# Shaping a nanobody against a PadR-family regulator

A proline on a surface loop of the target, a bacterial PadR N-terminal domain-containing transcription regulator, lay at the heart of the modelled binding site. Its rigid ring offered a small nonpolar surface, and its backbone carbonyl offered a hydrogen bond. The binder facing it was a nanobody (VHH) of 115 residues.

Target sequence: MKKPAAPLTPAVFHILLALADGPLHGYAIMQAVEESAGPTPPMGPGTIYGSLQRMEEAGLVKELPAPGDDRRRTFALQPAGRRALAGEAERLARLTALVRSKRLVPDEA

Starting nanobody: EVQLVESGGGLVQAGESLRLSCAASGSLGNILGMGWYRQPPGKQREGVAAIYFDDRTNYAESVKGRFAISKANAKNTVYLQMNSLRPEDTAVYYCKVVDDYGSYWGQGTQVTVSS

Co-folded model of the target and the binder:
Amino acid sequence: MKKPAAPLTPAVFHILLALADGPLHGYAIMQAVEESAGPTPPMGPGTIYGSLQRMEEAGLVKELPAPGDDRRRTFALQPAGRRALAGEAERLARLTALVRSKRLVPDEA
Amino acid sequence: EVQLVESGGGLVQAGESLRLSCAASGSLGNILGMGWYRQPPGKQREGVAAIYFDDRTNYAESVKGRFAISKANAKNTVYLQMNSLRPEDTAVYYCKVVDDYGSYWGQGTQVTVSS
Repeated sequence: MKKPAAPLTPAVFHILLALADGPLHGYAIMQAVEESAGPTPPMGPGTIYGSLQRMEEAGLVKELPAPGDDRRRTFALQPAGRRALAGEAERLARLTALVRSKRLVPDEA
Repeated sequence: EVQLVESGGGLVQAGESLRLSCAASGSLGNILGMGWYRQPPGKQREGVAAIYFDDRTNYAESVKGRFAISKANAKNTVYLQMNSLRPEDTAVYYCKVVDDYGSYWGQGTQVTVSS
């Protein structure tokens, strides 16, 4: 089976970005994602924790020890997650350069 | 294989102090976080304190100001300094270590605080 170099979903990208500077608990992740991605579409707790679970299964992040209840669940980037974020950053840079090389024409009715 | 060796538990009187140690050895990756949990008699295991690779710490409210978590990176060791112990701190204390490959638990050490 061939491992594709698929783009990251917006949720995965922004969660990885939020964790780039160190571990965060889920509420802090949601705040960081809202700041970097904006509120539309909203990424509520279900979407964020669902994404974190899938990302942990994929080896991109890891849940860390934490005192307290489920609201304090804390996550950190794994090396594979850091590589995925860097790869997506390179892809976005190439796409941005391509877009800028085309003179955009306003949409006509 | 990863092994965690806990030490420092015992029987003490209320108001006294204990220091727990947990040394991790074996085929460890990069340690991302370490922590202490406890299971009081007849209750579920609960988180007590955690320390992360960037030295940030978190504590349960019930132990803030009395317990201090620390680590020695060169020894892959986490410590829990427990001051002003109370009978309600009586529990089996477990260390947990998370590295970039997995998470690991110690077998536990008994702490008993008598009044």

All structures here were predicted by computer, and all outcomes were calculated from their interfaces rather than measured. Numbering runs sequentially along each chain and follows no antibody scheme.

That proline, target Pro65, touched the binder's framework Tyr37, Ala50 in CDR2, and Lys96 and Val98 in CDR3. The site extended to target Pro23 and Pro67, the Lys62 and Leu64 patch, and Gln78 and Pro79 at the start of a helix. Each step was compared with the reference, meaning the best design up to that point.

## 1. D100L

The D100L variant's predicted affinity decreased. Binder Asp100, in CDR3, had rested against target Pro79 and hydrogen-bonded through its backbone to target Gln78. Leucine might seem a natural partner for a proline ring, but the variant could not be placed reliably, leaving the cause unclear. The starting design remained the reference.

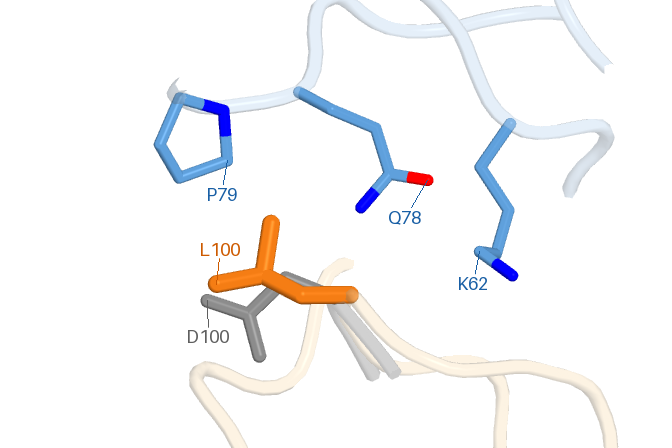
D100L overlaid on the earlier pose, with the old side chain gray, the new one orange, and target Lys62, Gln78 and Pro79 blue. In every panel, a dashed line is a polar contact in that particular model; the text goes by what most predictions agree on, which may be fewer bonds.

## 2. L32M, A50Q and Y52L

L32M, A50Q and Y52L were made together, and the result was a decline in computed binding. In the reference, CDR1 Leu32 had touched target Leu64, and CDR2 Ala50 had touched target Pro65. Binder Tyr52 had lain against target Pro23, Leu64 and Thr74 while hydrogen-bonding to the Pro65 backbone. No dependable pose emerged, and no single mutation could be blamed.

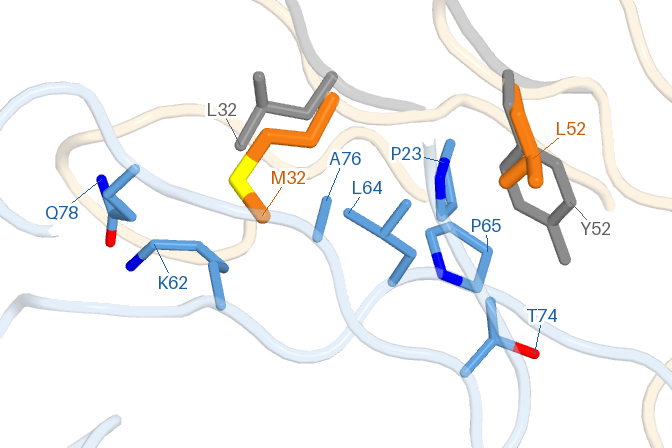
Y52L and L32M overlaid on the earlier pose, near target Pro23, Leu64, Pro65 and Thr74.

## 3. D100T

With D100T, predicted binding improved greatly. Binder Thr100 kept the backbone hydrogen bond to target Gln78 and the contact with Pro79, so the contacts alone did not explain the gain. Perhaps a compact, uncharged side chain suited this spot: threonine is cheaper to strip of water than aspartate and smaller than leucine, and its branching restricts the backbone. D100T was carried forward in the new reference.

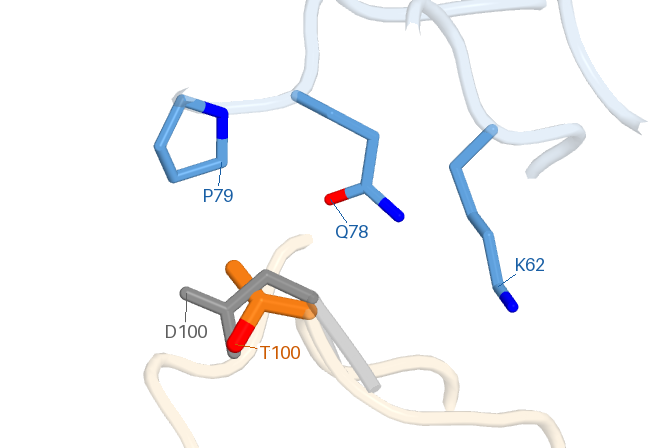
D100T beside target Lys62, Gln78 and Pro79.

## 4. Y52N

As a result of Y52N, much predicted affinity was lost. Binder Tyr52 had bridged target Pro23, Leu64 and Thr74 and bonded to the Pro65 backbone, whereas the variant had no trustworthy pose. Asparagine can form hydrogen bonds, but it probably lacked the reach and broad face needed to span these separate stretches of the target.

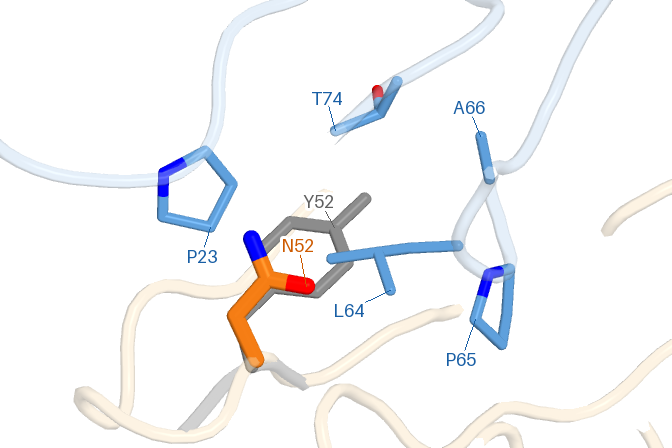
Y52N overlaid on the earlier pose, among target Pro23, Leu64, Pro65, Ala66 and Thr74.

## 5. F53N

The F53N variant's computed affinity was roughly maintained. Phe53 in the binder's CDR2 had leaned on target Pro23, while asparagine made no lasting contact. That the ring could go at so little cost suggested it had contributed modestly. The reference kept Phe53.

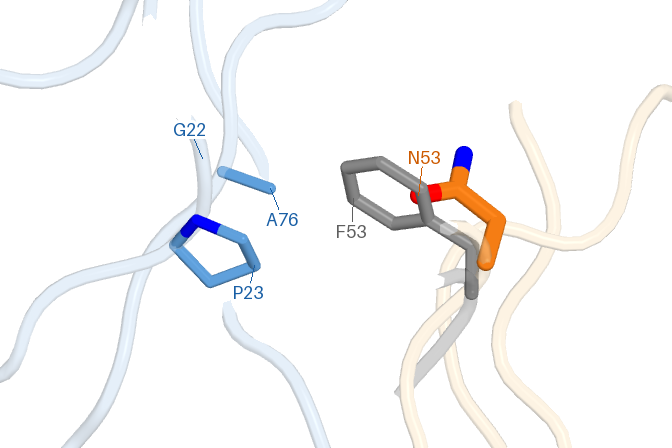
F53N near target Gly22, Pro23 and Ala76.

## 6. N58Y, Y59I and T100L

Combining N58Y, Y59I and T100L brought a decline in predicted binding. The nanobody adopted a different pose. Its CDR2 residue 58 left target Pro67 for Pro106, Asp107 and Glu108, and its residue 59 lost a faint touch on Pro67. Binder residue 100 gave up target Gln78 and Pro79 for Leu92. These new contacts belonged to another binding arrangement altogether, and the variant was set aside.

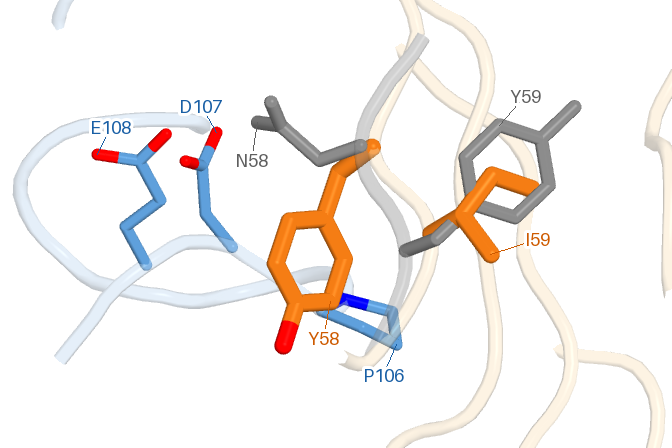
N58Y and Y59I near target Pro106, Asp107 and Glu108, with the old binder overlaid on the new pose.

## 7. L32S

With L32S, modelled binding deteriorated sharply. In the reference, binder Leu32 had nestled against target Lys62 and Leu64, and without it the placement became uncertain. A leucine and the hydrocarbon stem of a lysine can form a greasy patch, which small, polar serine was probably unable to cover.

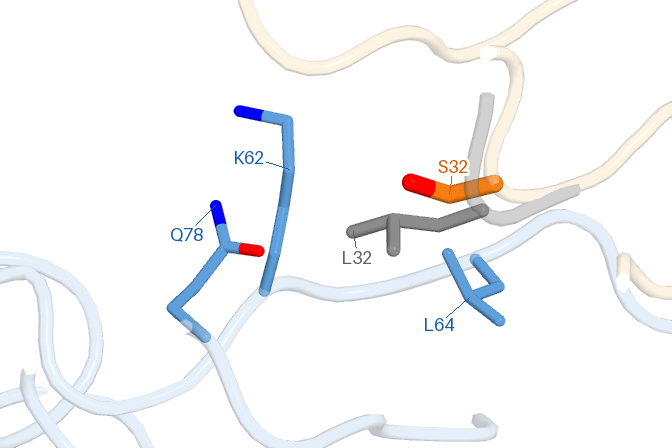
L32S beside target Lys62, Leu64 and Gln78.

## 8. G102W

G102W cost a great deal of predicted affinity. Like the glycine before it, the CDR3 tryptophan only grazed target Lys62. Elsewhere, binder Tyr52 gained a hydrogen bond to target Thr74 but lost its contact with Pro23, and binder Thr100 came away from target Pro79. Replacing flexible glycine with so bulky a residue may have shifted the loop and disturbed packing across the interface.

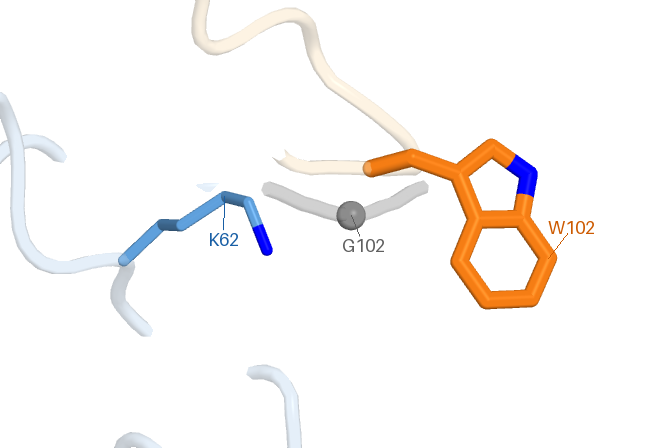
G102W near target Lys62.

## 9. Y52L

The Y52L variant's predicted affinity decreased steeply. Tried alone this time, the mutation again gave no reliable pose. Leucine is hydrophobic, but it has neither a flat ring to lay against target Pro23, Leu64 and Thr74 nor a hydroxyl to offer the Pro65 backbone. Together with step 4, this suggested that neither polarity nor greasiness alone could replace binder Tyr52.

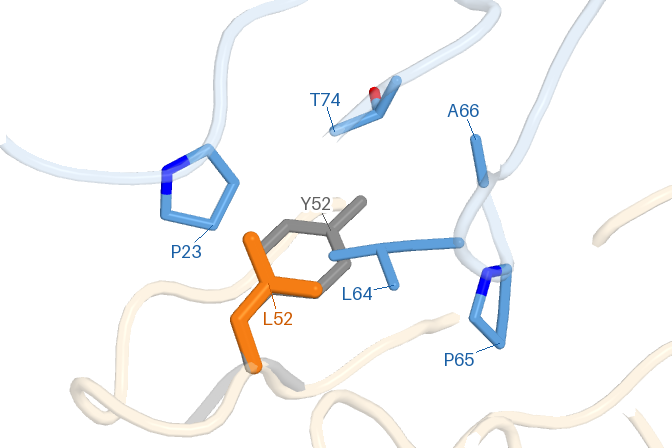
Y52L overlaid on the earlier pose, among target Pro23, Leu64, Pro65, Ala66 and Thr74.

## 10. L32R, Y52F and D99T

The binder received L32R, Y52F and D99T, and computed binding fell heavily. Arginine put a positive charge where binder Leu32 had met target Lys62 and Leu64, and phenylalanine removed the hydroxyl of binder Tyr52. Threonine replaced CDR3 Asp99, an acid that had brushed target Lys62. Any of these could have hurt, and the uncertain pose could not tell them apart.

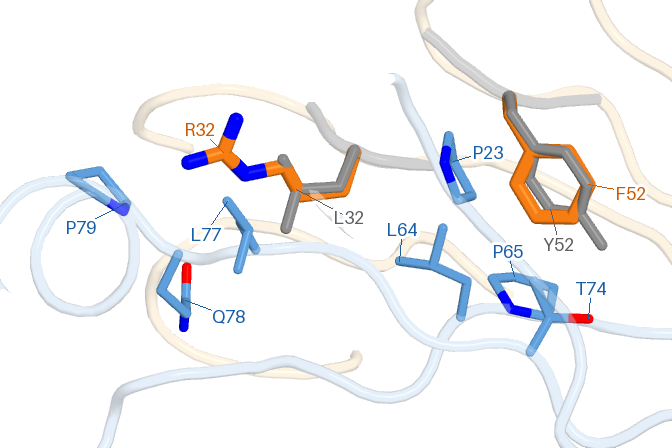
L32R and Y52F overlaid on the earlier pose, near target Pro23, Leu64, Pro65, Thr74 and Gln78.

## 11. G35L

With G35L, predicted binding deteriorated severely. Gly35, at the end of the binder's CDR1, had only just reached target Pro65, and the leucine variant found no convincing placement. Glycine's value may have been the room it left for the proline to settle among neighbouring binder side chains.

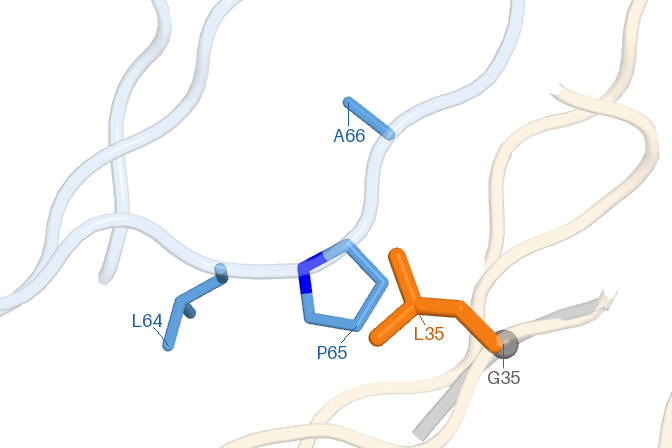
G35L overlaid on the earlier pose, beside target Leu64, Pro65 and Ala66.

## 12. F53W

As a result of F53W, computed affinity dropped a long way. Binder Phe53 had sat against target Pro23, whereas tryptophan merely skimmed Pro23, Ala76 and Arg82. Since asparagine had been tolerated here, lost packing was unlikely to be the whole cause. More plausibly, the double ring was too large to seat well.

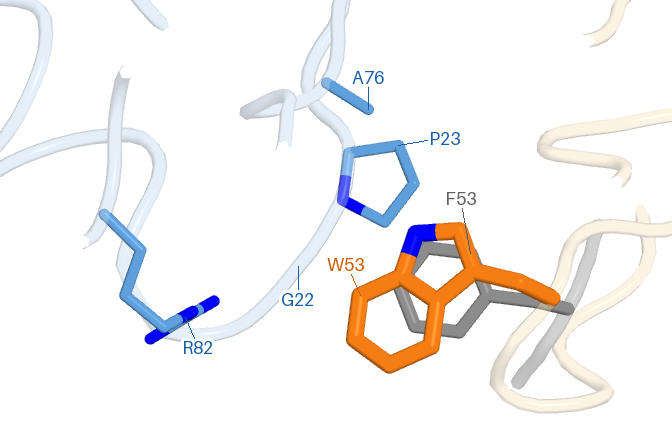
F53W near target Gly22, Pro23, Ala76 and Arg82.

## 13. F53Y

The F53Y variant's predicted affinity increased. Binder Tyr53 lay against target Pro23 as phenylalanine had, with no new hydrogen bond to account for the gain. Aromatic rings pair well with proline, and tyrosine may have kept that fit while presenting a more polar tip to water. F53Y joined D100T in the reference.

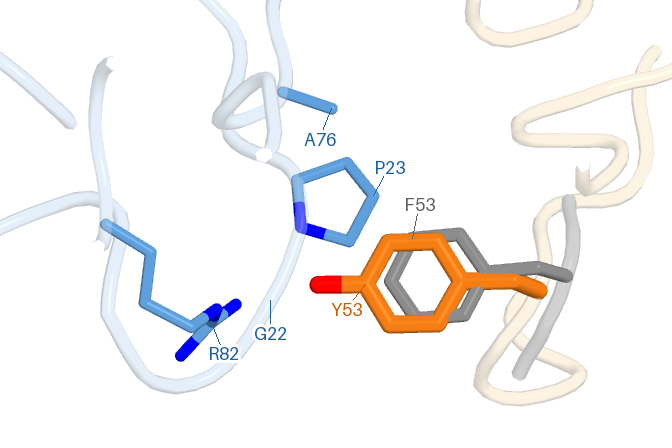
F53Y near target Gly22, Pro23, Ala76 and Arg82.

## 14. L32P, D99E and Y101D

L32P, D99E and Y101D together produced a large decline in modelled binding. Binder Pro32 still met target Leu64 but no longer Lys62, while CDR3 residues 99 and 101 stayed in marginal contact with that lysine. Binder Arg56, in CDR2, also lost the packing it had against target Pro23 in the reference. Proline may have covered the patch poorly or bent CDR1, though its effect was not isolated.

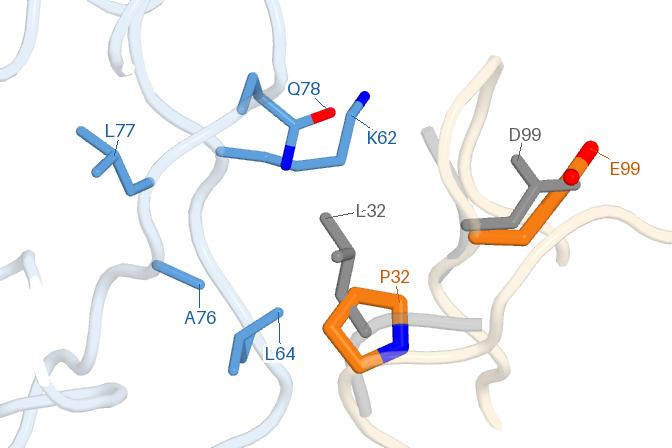
L32P and D99E near target Lys62, Leu64, Ala76, Leu77 and Gln78.

## 15. N58D

With N58D, predicted binding fell far below the reference. Binder Asp58 kept asparagine's contact with target Pro67 and added a salt bridge to target Arg72, while binder Arg56 stopped packing against target Pro23. These contacts did not explain so large a drop. A new salt bridge, attractive as it looks in a model, was no guarantee of improvement.

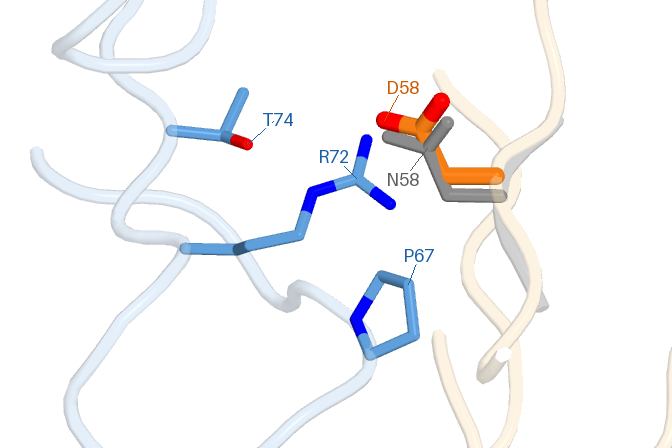
N58D beside target Pro67, Arg72 and Thr74.

## 16. R56K, N58D and T100S

R56K, N58D and T100S led to a major loss of computed affinity. Binder Arg56 had touched target Pro23 and hydrogen-bonded to its backbone, Asn58 had met target Pro67, and Thr100 had engaged target Gln78 and Pro79. Each swap was chemically conservative, yet together they left no credible pose. Lysine lacks arginine's broad hydrogen-bonding head and serine lacks threonine's methyl, but the blame could not be divided.

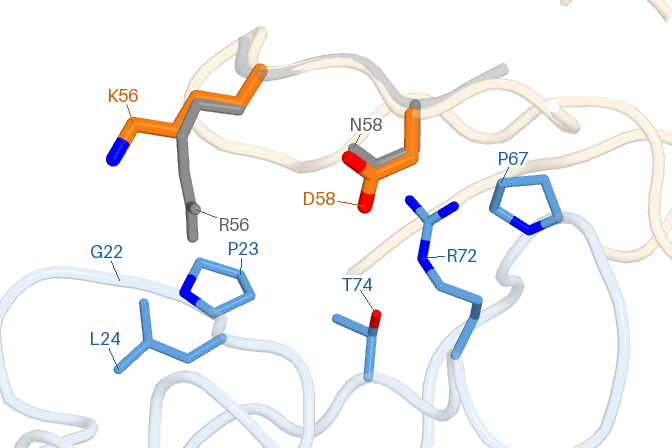
N58D and R56K near target Gly22, Pro23, Leu24, Pro67, Arg72 and Thr74.

## 17. N58Y, T100Y and S103Q

The predicted affinity of the N58Y, T100Y and S103Q variant decreased greatly. All three binder side chains grew, at positions that had met target Pro67, met Gln78 and Pro79, and grazed Lys62, respectively. Crowding was a reasonable guess, but the pose was too doubtful to confirm it.

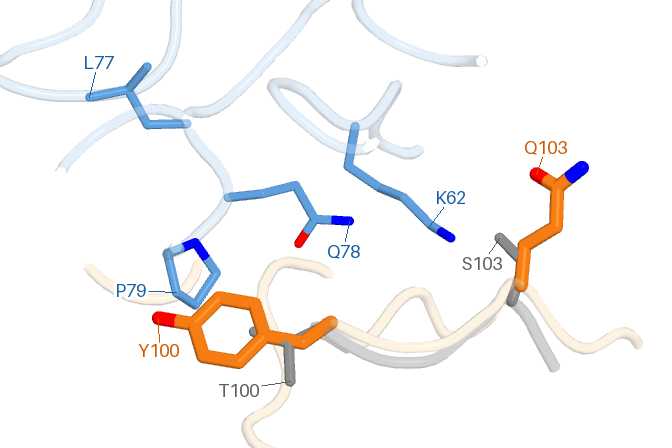
T100Y and S103Q near target Lys62, Leu77, Gln78 and Pro79.

## 18. D54S

D54S was introduced, with essentially no change in computed binding. Asp54 in the binder's CDR2 had lightly touched target Asp21, Gly22 and Pro23, and serine brushed only Pro23. Binder Ala60 gained contact with target Asp69, while binder Arg56 lost its packing against Pro23. Position 54 appeared peripheral, and the mutation was not kept.

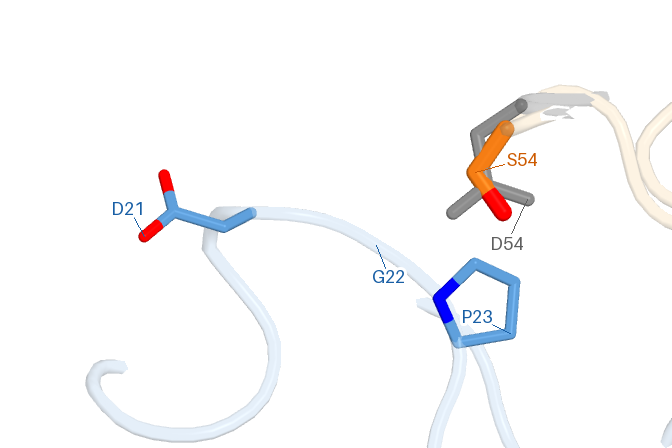
D54S beside target Asp21, Gly22 and Pro23.

## 19. N30D, D54N and N58D

With N30D, D54N and N58D, predicted binding improved over the reference. Binder residue 30, in CDR1, had no persistent target contact before or after, and Asn54 still skimmed target Asp21, Gly22 and Pro23. Binder Asp58 rested on target Pro67, this time without the salt bridge. Binder Arg56 again lost its packing against Pro23, which was evidently dispensable.

Neutralizing binder residue 54 may have eased repulsion from target Asp21 or from the binder's own new Asp58, but the contacts did not settle the matter. N58D had been very costly alone, so the gain belonged to the combination, and all three mutations were kept.

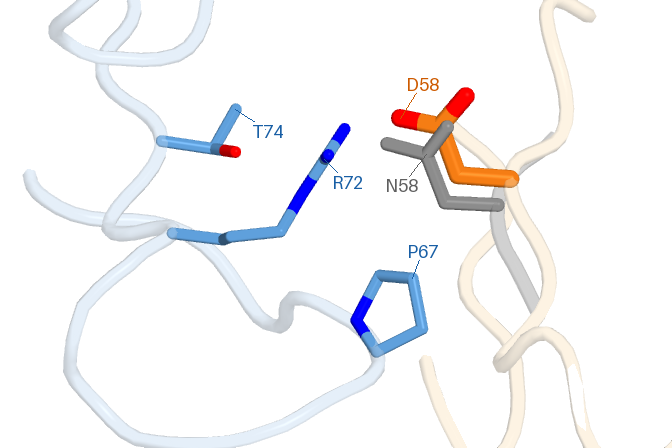
N58D beside target Pro67, Arg72 and Thr74.

## The final design

The best design overall came from step 19 and carried N30D, F53Y, D54N, N58D and D100T. Its predicted binding was far better than that of the starting nanobody, and its interface was modelled with confidence.

Final sequence: EVQLVESGGGLVQAGESLRLSCAASGSLGDILGMGWYRQPPGKQREGVAAIYYNDRTDYAESVKGRFAISKANAKNTVYLQMNSLRPEDTAVYYCKVVDTYGSYWGQGTQVTVSS

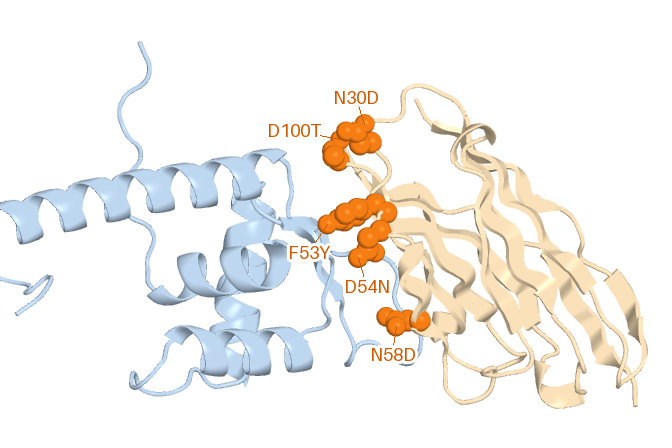
The final complex, with the target pale blue, the binder pale orange, and side chains that differ from the start as orange spheres.

## What this target wants from a binder

The predictions favored close packing around the target's prolines and Leu64, secured by hydrogen bonds involving backbone atoms. At the centre they favored binder Tyr52, spanning target Pro23, Leu64 and Thr74 and bonding to the Pro65 backbone, along with nonpolar Leu32 against target Lys62 and Leu64. Binder Tyr37, Ala50, Lys96 and Val98 surrounded target Pro65, and Tyr37 and Arg56 bonded to the backbones of target Ala66 and Pro23, respectively, although none of these binder residues was tested alone.

Toward the edges, the predictions preferred compact, neutral threonine at binder position 100, beside target Gln78 and Pro79, and tyrosine at binder position 53, against target Pro23. Aspartate at binder position 58 was favored only in the company of Asp30 and Asn54.

They argued against replacing binder Tyr52 with a smaller, nonaromatic residue, making position 32 small and polar, filling Gly35 or Gly102 with a bulky side chain, and placing tryptophan at 53 or leucine at 100. On this surface, the models generally rewarded a side chain's fit more than added bulk.